# Designing a nanobody against a putative restriction endonuclease domain

The target is a putative restriction endonuclease domain-containing protein from the Bacteroidota/Chlorobiota group, and this sequence may be just one domain of it.

Target sequence: MELEFPVVLKKLEVMTDDEFFAFCQANDSLELERDKNGNIVIVSPTGSKTGLRNVTLVGELYAWNKYHEFGYVFDSSTGFKLPNGATRSPDVAWIQKDRWEAIPEEQQEKFAPLCPDFVIELRSASDDLTYLQNKMEEYRENGCQLGWLIDRKGQQVFVYRPDQPVETIATFTQTLTAEPVLPGFTFDLTLLTR

Starting nanobody: QVQLQESGGGLVQPGGSLRLSCAASGSISSIDLMGWYRQVPGKERELVATIFKSGRGFFADSARGRFTISRGNAKNTVYLQMNNLKPEDTAVYYCWSIYVDEGVSMTWGQGTQVTVSS

Computed backbone of the complex, before any changes:
Amino acid sequence: MELEFPVVLKKLEVMTDDEFFAFCQANDSLELERDKNGNIVIVSPTGSKTGLRNVTLVGELYAWNKYHEFGYVFDSSTGFKLPNGATRSPDVAWIQKDRWEAIPEEQQEKFAPLCPDFVIELRSASDDLTYLQNKMEEYRENGCQLGWLIDRKGQQVFVYRPDQPVETIATFTQTLTAEPVLPGFTFDLTLLTR
Amino acid sequence: QVQLQESGGGLVQPGGSLRLSCAASGSISSIDLMGWYRQVPGKERELVATIFKSGRGFFADSARGRFTISRGNAKNTVYLQMNNLKPEDTAVYYCWSIYVDEGVSMTWGQGTQVTVSS
């Protein structure tokens, strides 16, 4: 039987937050998360094309955010401790200014204890769609106000908002909007087809 | 490509001990994780113990307190010391590894049988 990413190491001892942070630093060649039950999750590696697409997403959001200064943008190297106890690293995250600035500086240097207001997950070739859909529901249940799950193979984007059914956008020929969470932010999906 | 070879399985009485070894060979620039799964016929493989590159080891509840995991000084061998063995520990034990070459890869050994019976 082949193991597929993500690899969840179930039924092992649970680490404290400080132990987990130090553990991630000591094992920095792996991309590590922690689920709500404390299980270590080894996530799929990032290929060169996925890195290009991640930078495109971060760059477009950063340009918007730099002009408006409504919050802070975070890339895939950032982990967040969610209210349910999970530690997750979305491909792109955005947090409202007041929410981020309320976090003590010591915690800002580790896995900050909050769920981002906006997250993007970009599905790579090795990612299981159902797993990512469950992650997006987890973000929504933990306070995320807008989520995009981008399934690039020219297929679809799933849009997650509180108290609404998941919207599916079945084309990559259009521009996504992020109202009202990110006023004026738009993203041209054709940028991910290059 | 990393290849894994298990050894040290066998027949043992309840309460006895066995030491499993897993030797990694091939193009080895970094092995980030080595560990052991076990499989009872007709059931899914279950994680027993793992040890990360940092030297931090983790154990399933069924193994904690009875098993220890370590890496040899050559860093390409992992050992599973199994003490106070019980009939429910009877399984095929598979070495498993995650390693980095051009990306992150996973591989399995061929397995070694452990049988605990009187």

The site runs from the target's N-terminal tail through a strand bearing V7 and L9 to a loop holding L12, E13 and M15. Nearby lie helix residues F23 and A26, loop residues N27 and L30, and strand residues I40 and I42.

Every structure and binding effect here is a computed best guess, not a measurement. Numbering is sequential along each chain rather than by an antibody scheme. Each step makes substitutions in the baseline, the best nanobody so far.

## The CDR2 and CDR3 contacts

R56 in CDR2 rests against target M15 and F23. What does R56->S do?

Prediction: The variant binds worse in the model and is set aside. Serine keeps F23 but loses M15, and binder F58 loses target E13. Arginine's long hydrocarbon stem probably covers surface that serine cannot reach.

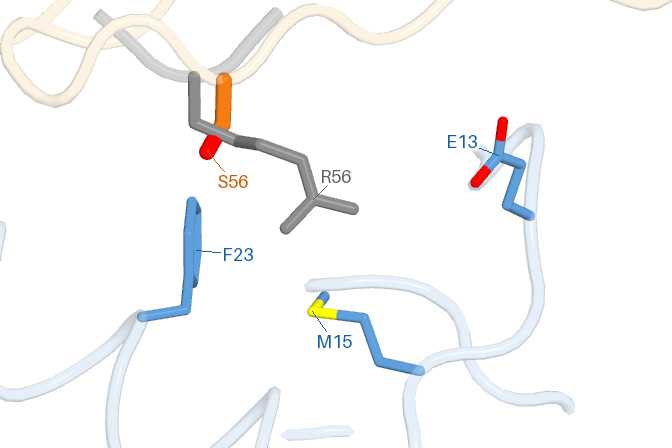
R56->S beside target E13, M15 and F23, with the old side chain gray, the new one orange and target residues blue. The close-ups each come from a single predicted structure, whose polar contacts are dashed; some don't hold up in repeat predictions, and the text doesn't count them.

F59 in CDR2 grazes target K11, L12 and E13, while I98 in CDR3 packs against target I42. How do F59->W and I98->P fare together?

Prediction: This is a poorer predicted binder, so the baseline stays. The pose shifts, proline loses I42, and framework L47 leaves target L9 and L12. Binder D32 ends up near the like charge of target D28. Either the bulkier ring or the rigid proline could be responsible.

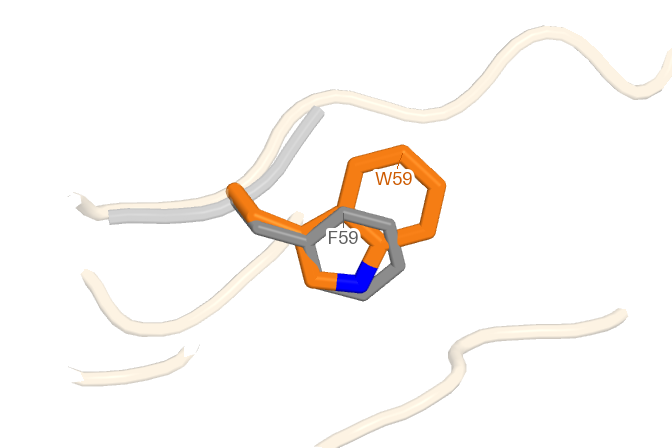
F59->W, with the old binder laid onto the new pose and no target residue close enough to draw.

In CDR3, D101 has no steady contact and V104 touches target F5 and P45. What about D101->G with V104->A?

Prediction: The pair is predicted to bind better and becomes the baseline. A104 packs against target L3 and F5 and forms a backbone-to-backbone hydrogen bond with L3. Binder I98 gains target V7, and V100 gains target L30. Smaller residues may let the loop settle closer, though this step cannot divide the credit.

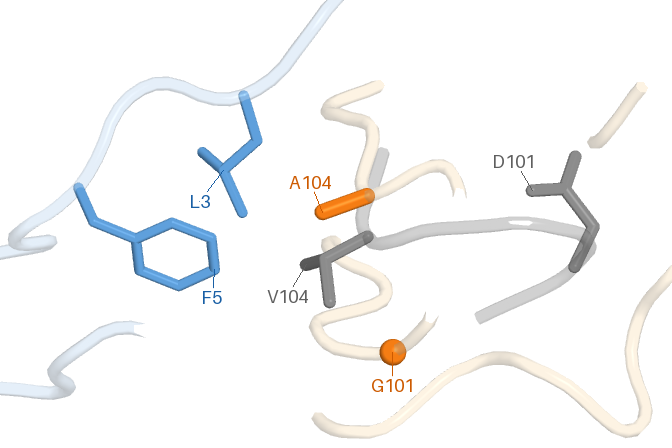
V104->A and D101->G with target L3 and F5, the old binder laid onto the new pose.

## Around the target's F23 and L30

D32 in CDR1 leans on target L30, and F58 in CDR2 spans target L12, E13, M15, F23 and I40. What follows from D32->I and F58->V?

Prediction: The design is predicted to bind far worse and is dropped. I32 still meets L30, but V58 loses M15 and I40, and binder F59 loses a hydrogen bond to target E13. Valine may be too short, or isoleucine may be unsuitable at 32.

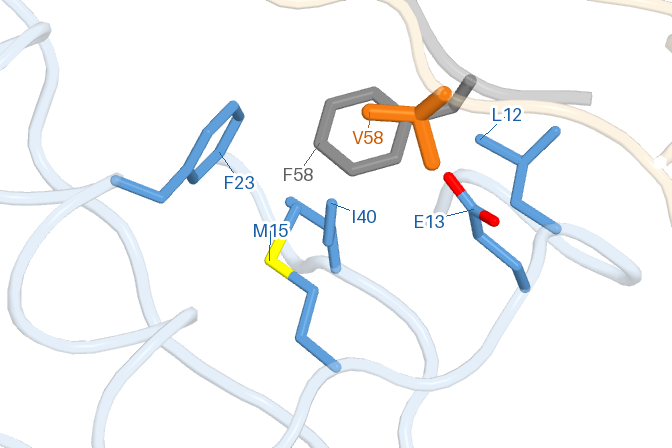
F58->V among target L12, E13, M15, F23 and I40.

Starting again from F58 in that patch, what if F58->Y accompanies S105->D, at a CDR3 serine that brushes target M1 and L3?

Prediction: A far poorer predicted binder results, and neither substitution is kept. The pose shifts: tyrosine leaves F23 and hydrogen-bonds to the backbone of target K10, while binder F59 loses its bonds to target E13. D105 makes no steady contact. The hydroxyl may fit the greasy patch badly, but the added charge could also matter.

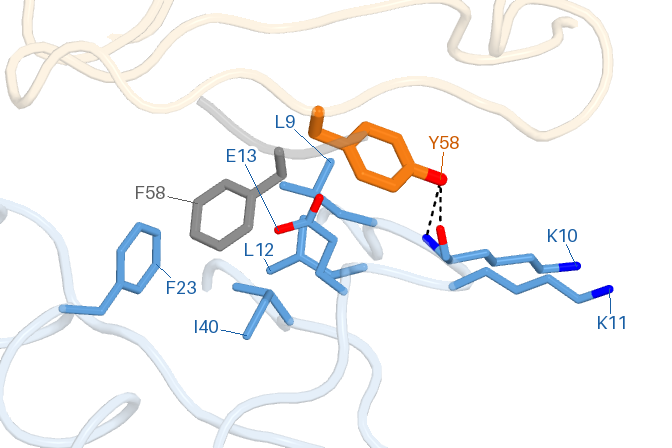
F58->Y with target residues including K10, L12, E13 and F23.

F52 in CDR2 sits against target L9, F23 and L30. How does F52->H compare on its own?

Prediction: It is predicted to bind far worse and is discarded. No reliable pose emerges, so new contacts cannot be read. A smaller, more polar ring is probably a poor partner for these hydrophobic side chains.

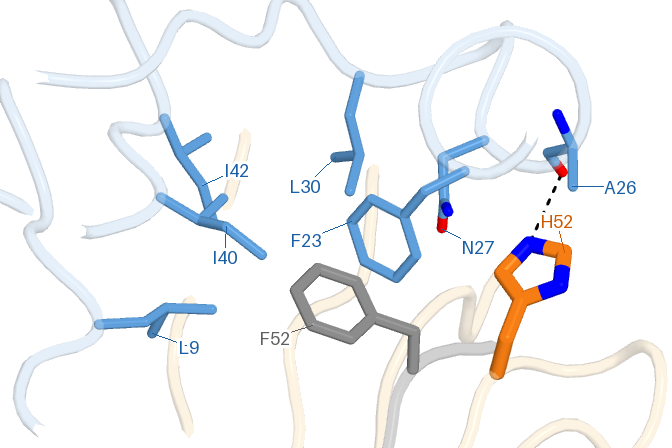
F52->H amid target residues including L9, F23 and L30.

F58 still lies across target L12, E13, M15, F23 and I40. What does F58->L do alone?

Prediction: Leucine gives a better predicted binder and joins the baseline. It keeps L12, E13 and F23, so an aromatic ring is unnecessary here. Its flexible shape may fit more comfortably, but the contacts do not explain the gain: valine touched the same residues.

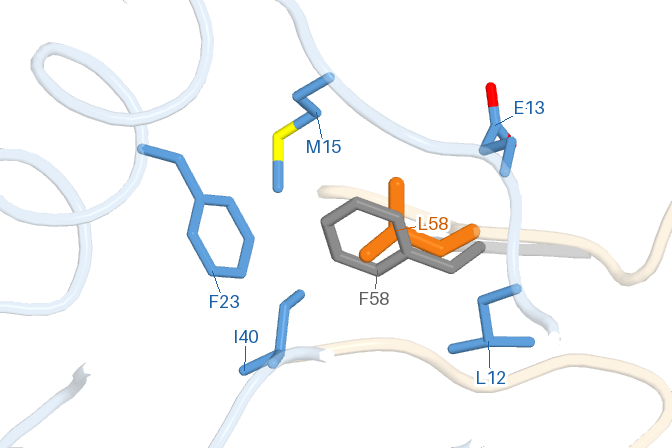
F58->L beside target L12, E13, M15, F23 and I40.

## CDR3 and the target's tail

G103 has no steady partner, while M106 packs against target L3 and shares a backbone hydrogen bond with target M1. What comes of G103->Y and M106->E?

Prediction: The design is predicted to bind better, and both are carried forward. Y103 reaches target E2 and S126, and binder E102 gains a backbone hydrogen bond to S126. E106 retains methionine's contacts. The wider footprint plausibly helps, though neither substitution is isolated.

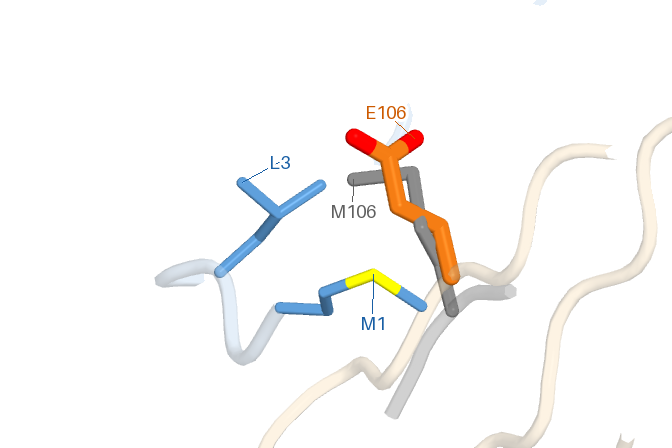
M106->E next to target M1 and L3.

## The strand and the edges of the site

T50 in CDR2 lightly touches target L9 and L12, and G101 skims target F5 and P45. What happens with T50->Y and G101->M?

Prediction: The baseline holds, as this pair is predicted to bind worse. Y50 packs against L9 and L12, but binder L47 and W96 both lose L9, and M101 adds little. Tyrosine may simply crowd out its neighbours.

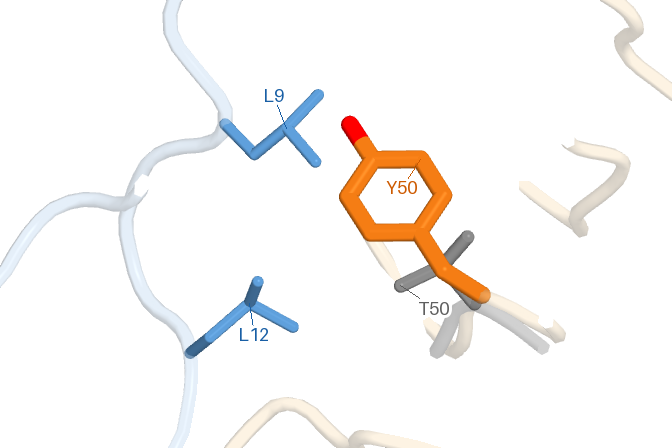
T50->Y beside target L9 and L12.

D32 touches target L30, and G57 in CDR2 just grazes target E13. How do D32->L and G57->F compare?

Prediction: They make a far poorer predicted binder and are left behind. Neither gains a partner, while binder S54 loses its backbone bond to target N27 and V100 loses target F5 and L30. A greasy residue at 32 or the loss of glycine's flexibility might disturb the loops.

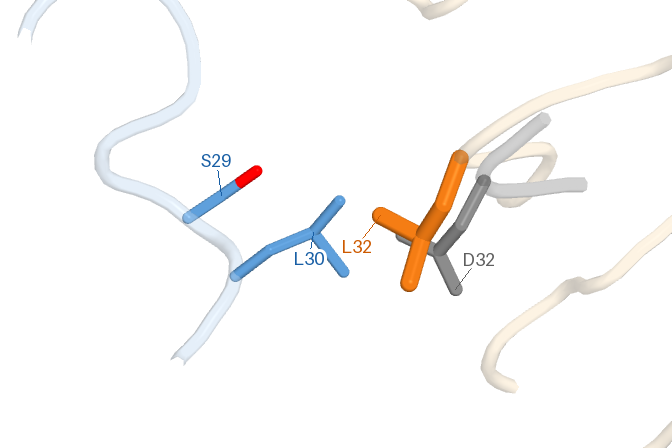
D32->L near target S29 and L30.

S54 in CDR2 touches target A26 and hydrogen-bonds to N27, while W96 at the base of CDR3 rests on target L9. What about S54->M with W96->L?

Prediction: Predicted binding is about the same, and the baseline is unchanged. M54 keeps A26 and the backbone bond to N27 but loses the side-chain bond. L96 has no steady contact. Binder L33 picks up L9 and R56 forms a salt bridge with target E13, perhaps compensating.

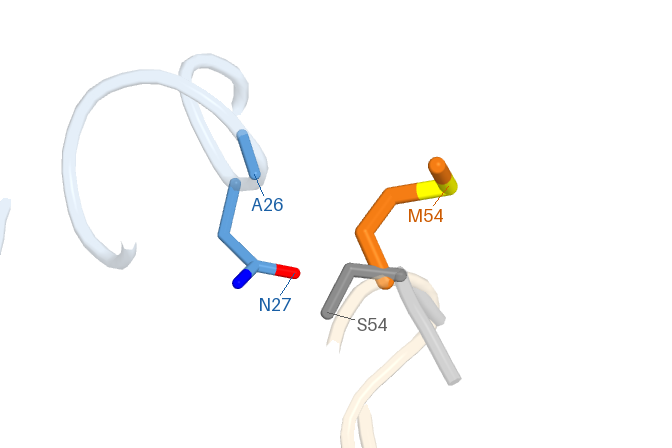
S54->M beside target A26 and N27.

With D32 still against target L30, what does D32->T do alone?

Prediction: The two are roughly level as predicted binders, so aspartate stays. Threonine also packs against L30, suggesting that the negative charge is dispensable.

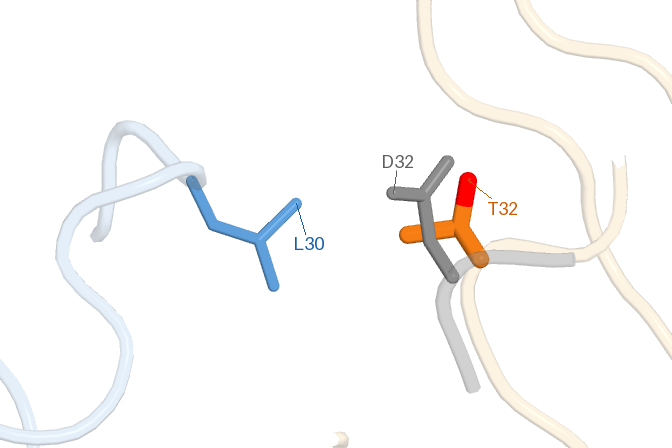
D32->T next to target L30.

K53 in CDR2 only brushes target N27, beside S54's contacts with target A26 and N27. What follows from K53->S and S54->D?

Prediction: Little changes in predicted binding, and the pair is not adopted. S53 remains peripheral, and D54 hydrogen-bonds to N27 while losing A26 and the backbone bond. This edge seems tolerant.

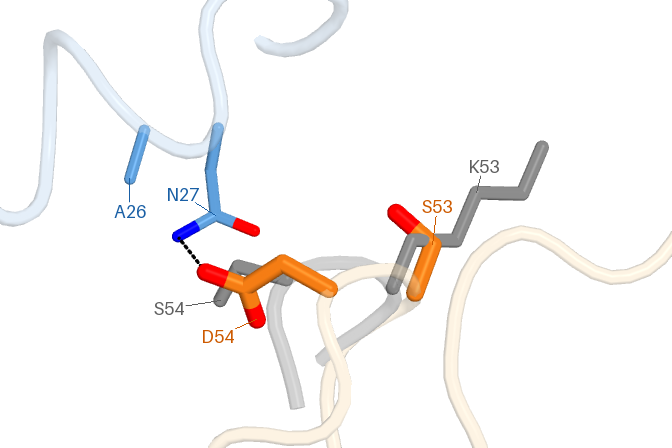
S54->D and K53->S with target A26 and N27.

## CDR3 along the target's backbone

A104 packs against target F5 and bonds to the backbone of target L3. What does restoring valine, A104->V, do?

Prediction: The variant is predicted to bind worse, so alanine remains. Valine touches target L3, F5 and P45, but the backbone bond disappears, as does binder E102's bond to target S126. The branched side chain probably holds the backbones apart, which supports a role for alanine in the earlier gain.

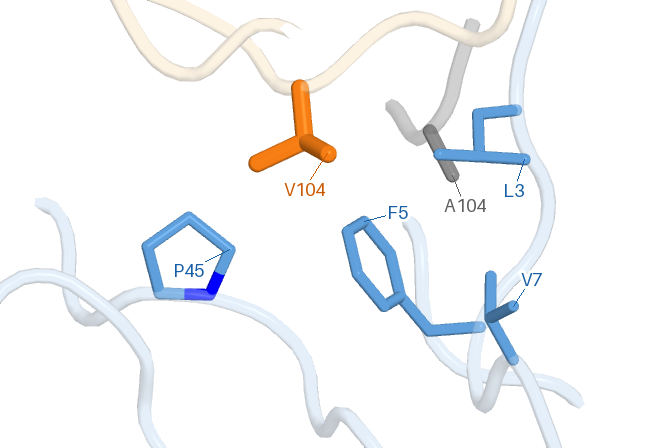
A104->V among target L3, F5, V7 and P45.

E106 touches target L3 and bonds to the backbone of target M1. How does E106->I fare?

Prediction: Isoleucine yields a poorer predicted binder and is not kept. It packs against target L3, E4, F5 and V7, yet the M1 bond and binder E102's bond to S126 are lost. Glutamate and methionine can both support the M1 bond, so branching near the backbone may be the problem.

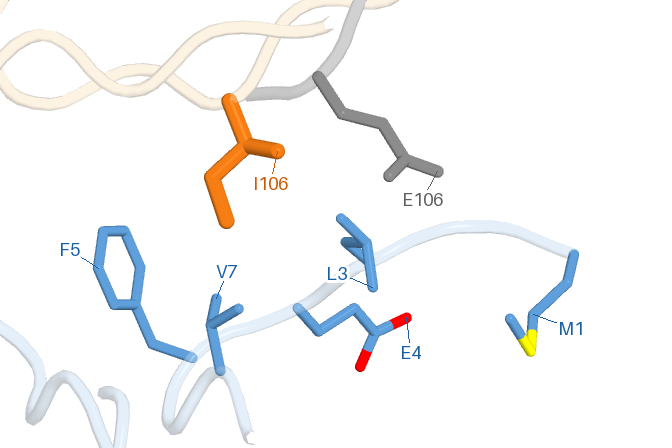
E106->I with target M1, L3, E4, F5 and V7.

## What this target wants

The best design carries F58->L, D101->G, G103->Y, V104->A and M106->E. It is predicted to bind far better than the starting nanobody, with a confidently modelled interface.

Final sequence: QVQLQESGGGLVQPGGSLRLSCAASGSISSIDLMGWYRQVPGKERELVATIFKSGRGLFADSARGRFTISRGNAKNTVYLQMNNLKPEDTAVYYCWSIYVGEYASETWGQGTQVTVSS

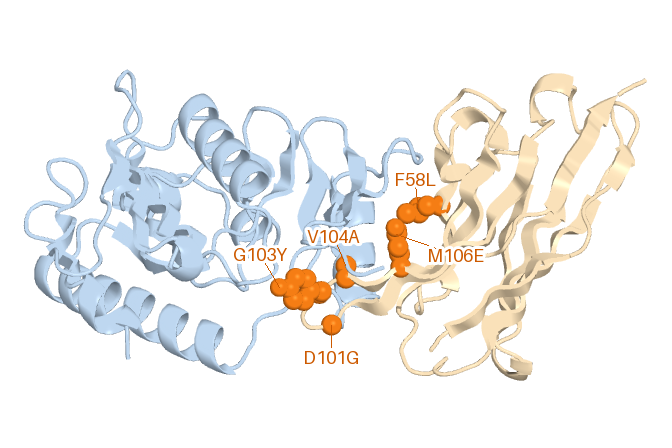
The final complex, with the target pale blue, the binder pale orange and side chains that differ from the start shown as orange spheres.

The predictions favor hydrophobic cover for target L9, L12, F23 and L30, supplied by phenylalanine at binder 52, leucine at 58 and framework L47. A long side chain at 56 also appears useful, while binder F59 bonds to target E13 through its backbone.

In CDR3, they favor small alanine at 104 and an unbranched residue at 106, which pair with the backbone of the target's tail. V100 covers target F5, L30 and P45, and Y103 extends toward target S126. Binder positions 53 and 54 look forgiving, and 32 accepts threonine.

The clearest things to avoid are histidine at 52, serine at 56, valine at 104 and isoleucine at 106. Large hydrophobes at 32 and valine or tyrosine at 58 are suspect, though tested only in pairs. Along the tail, extra greasy contact does not appear to repay lost backbone hydrogen bonds.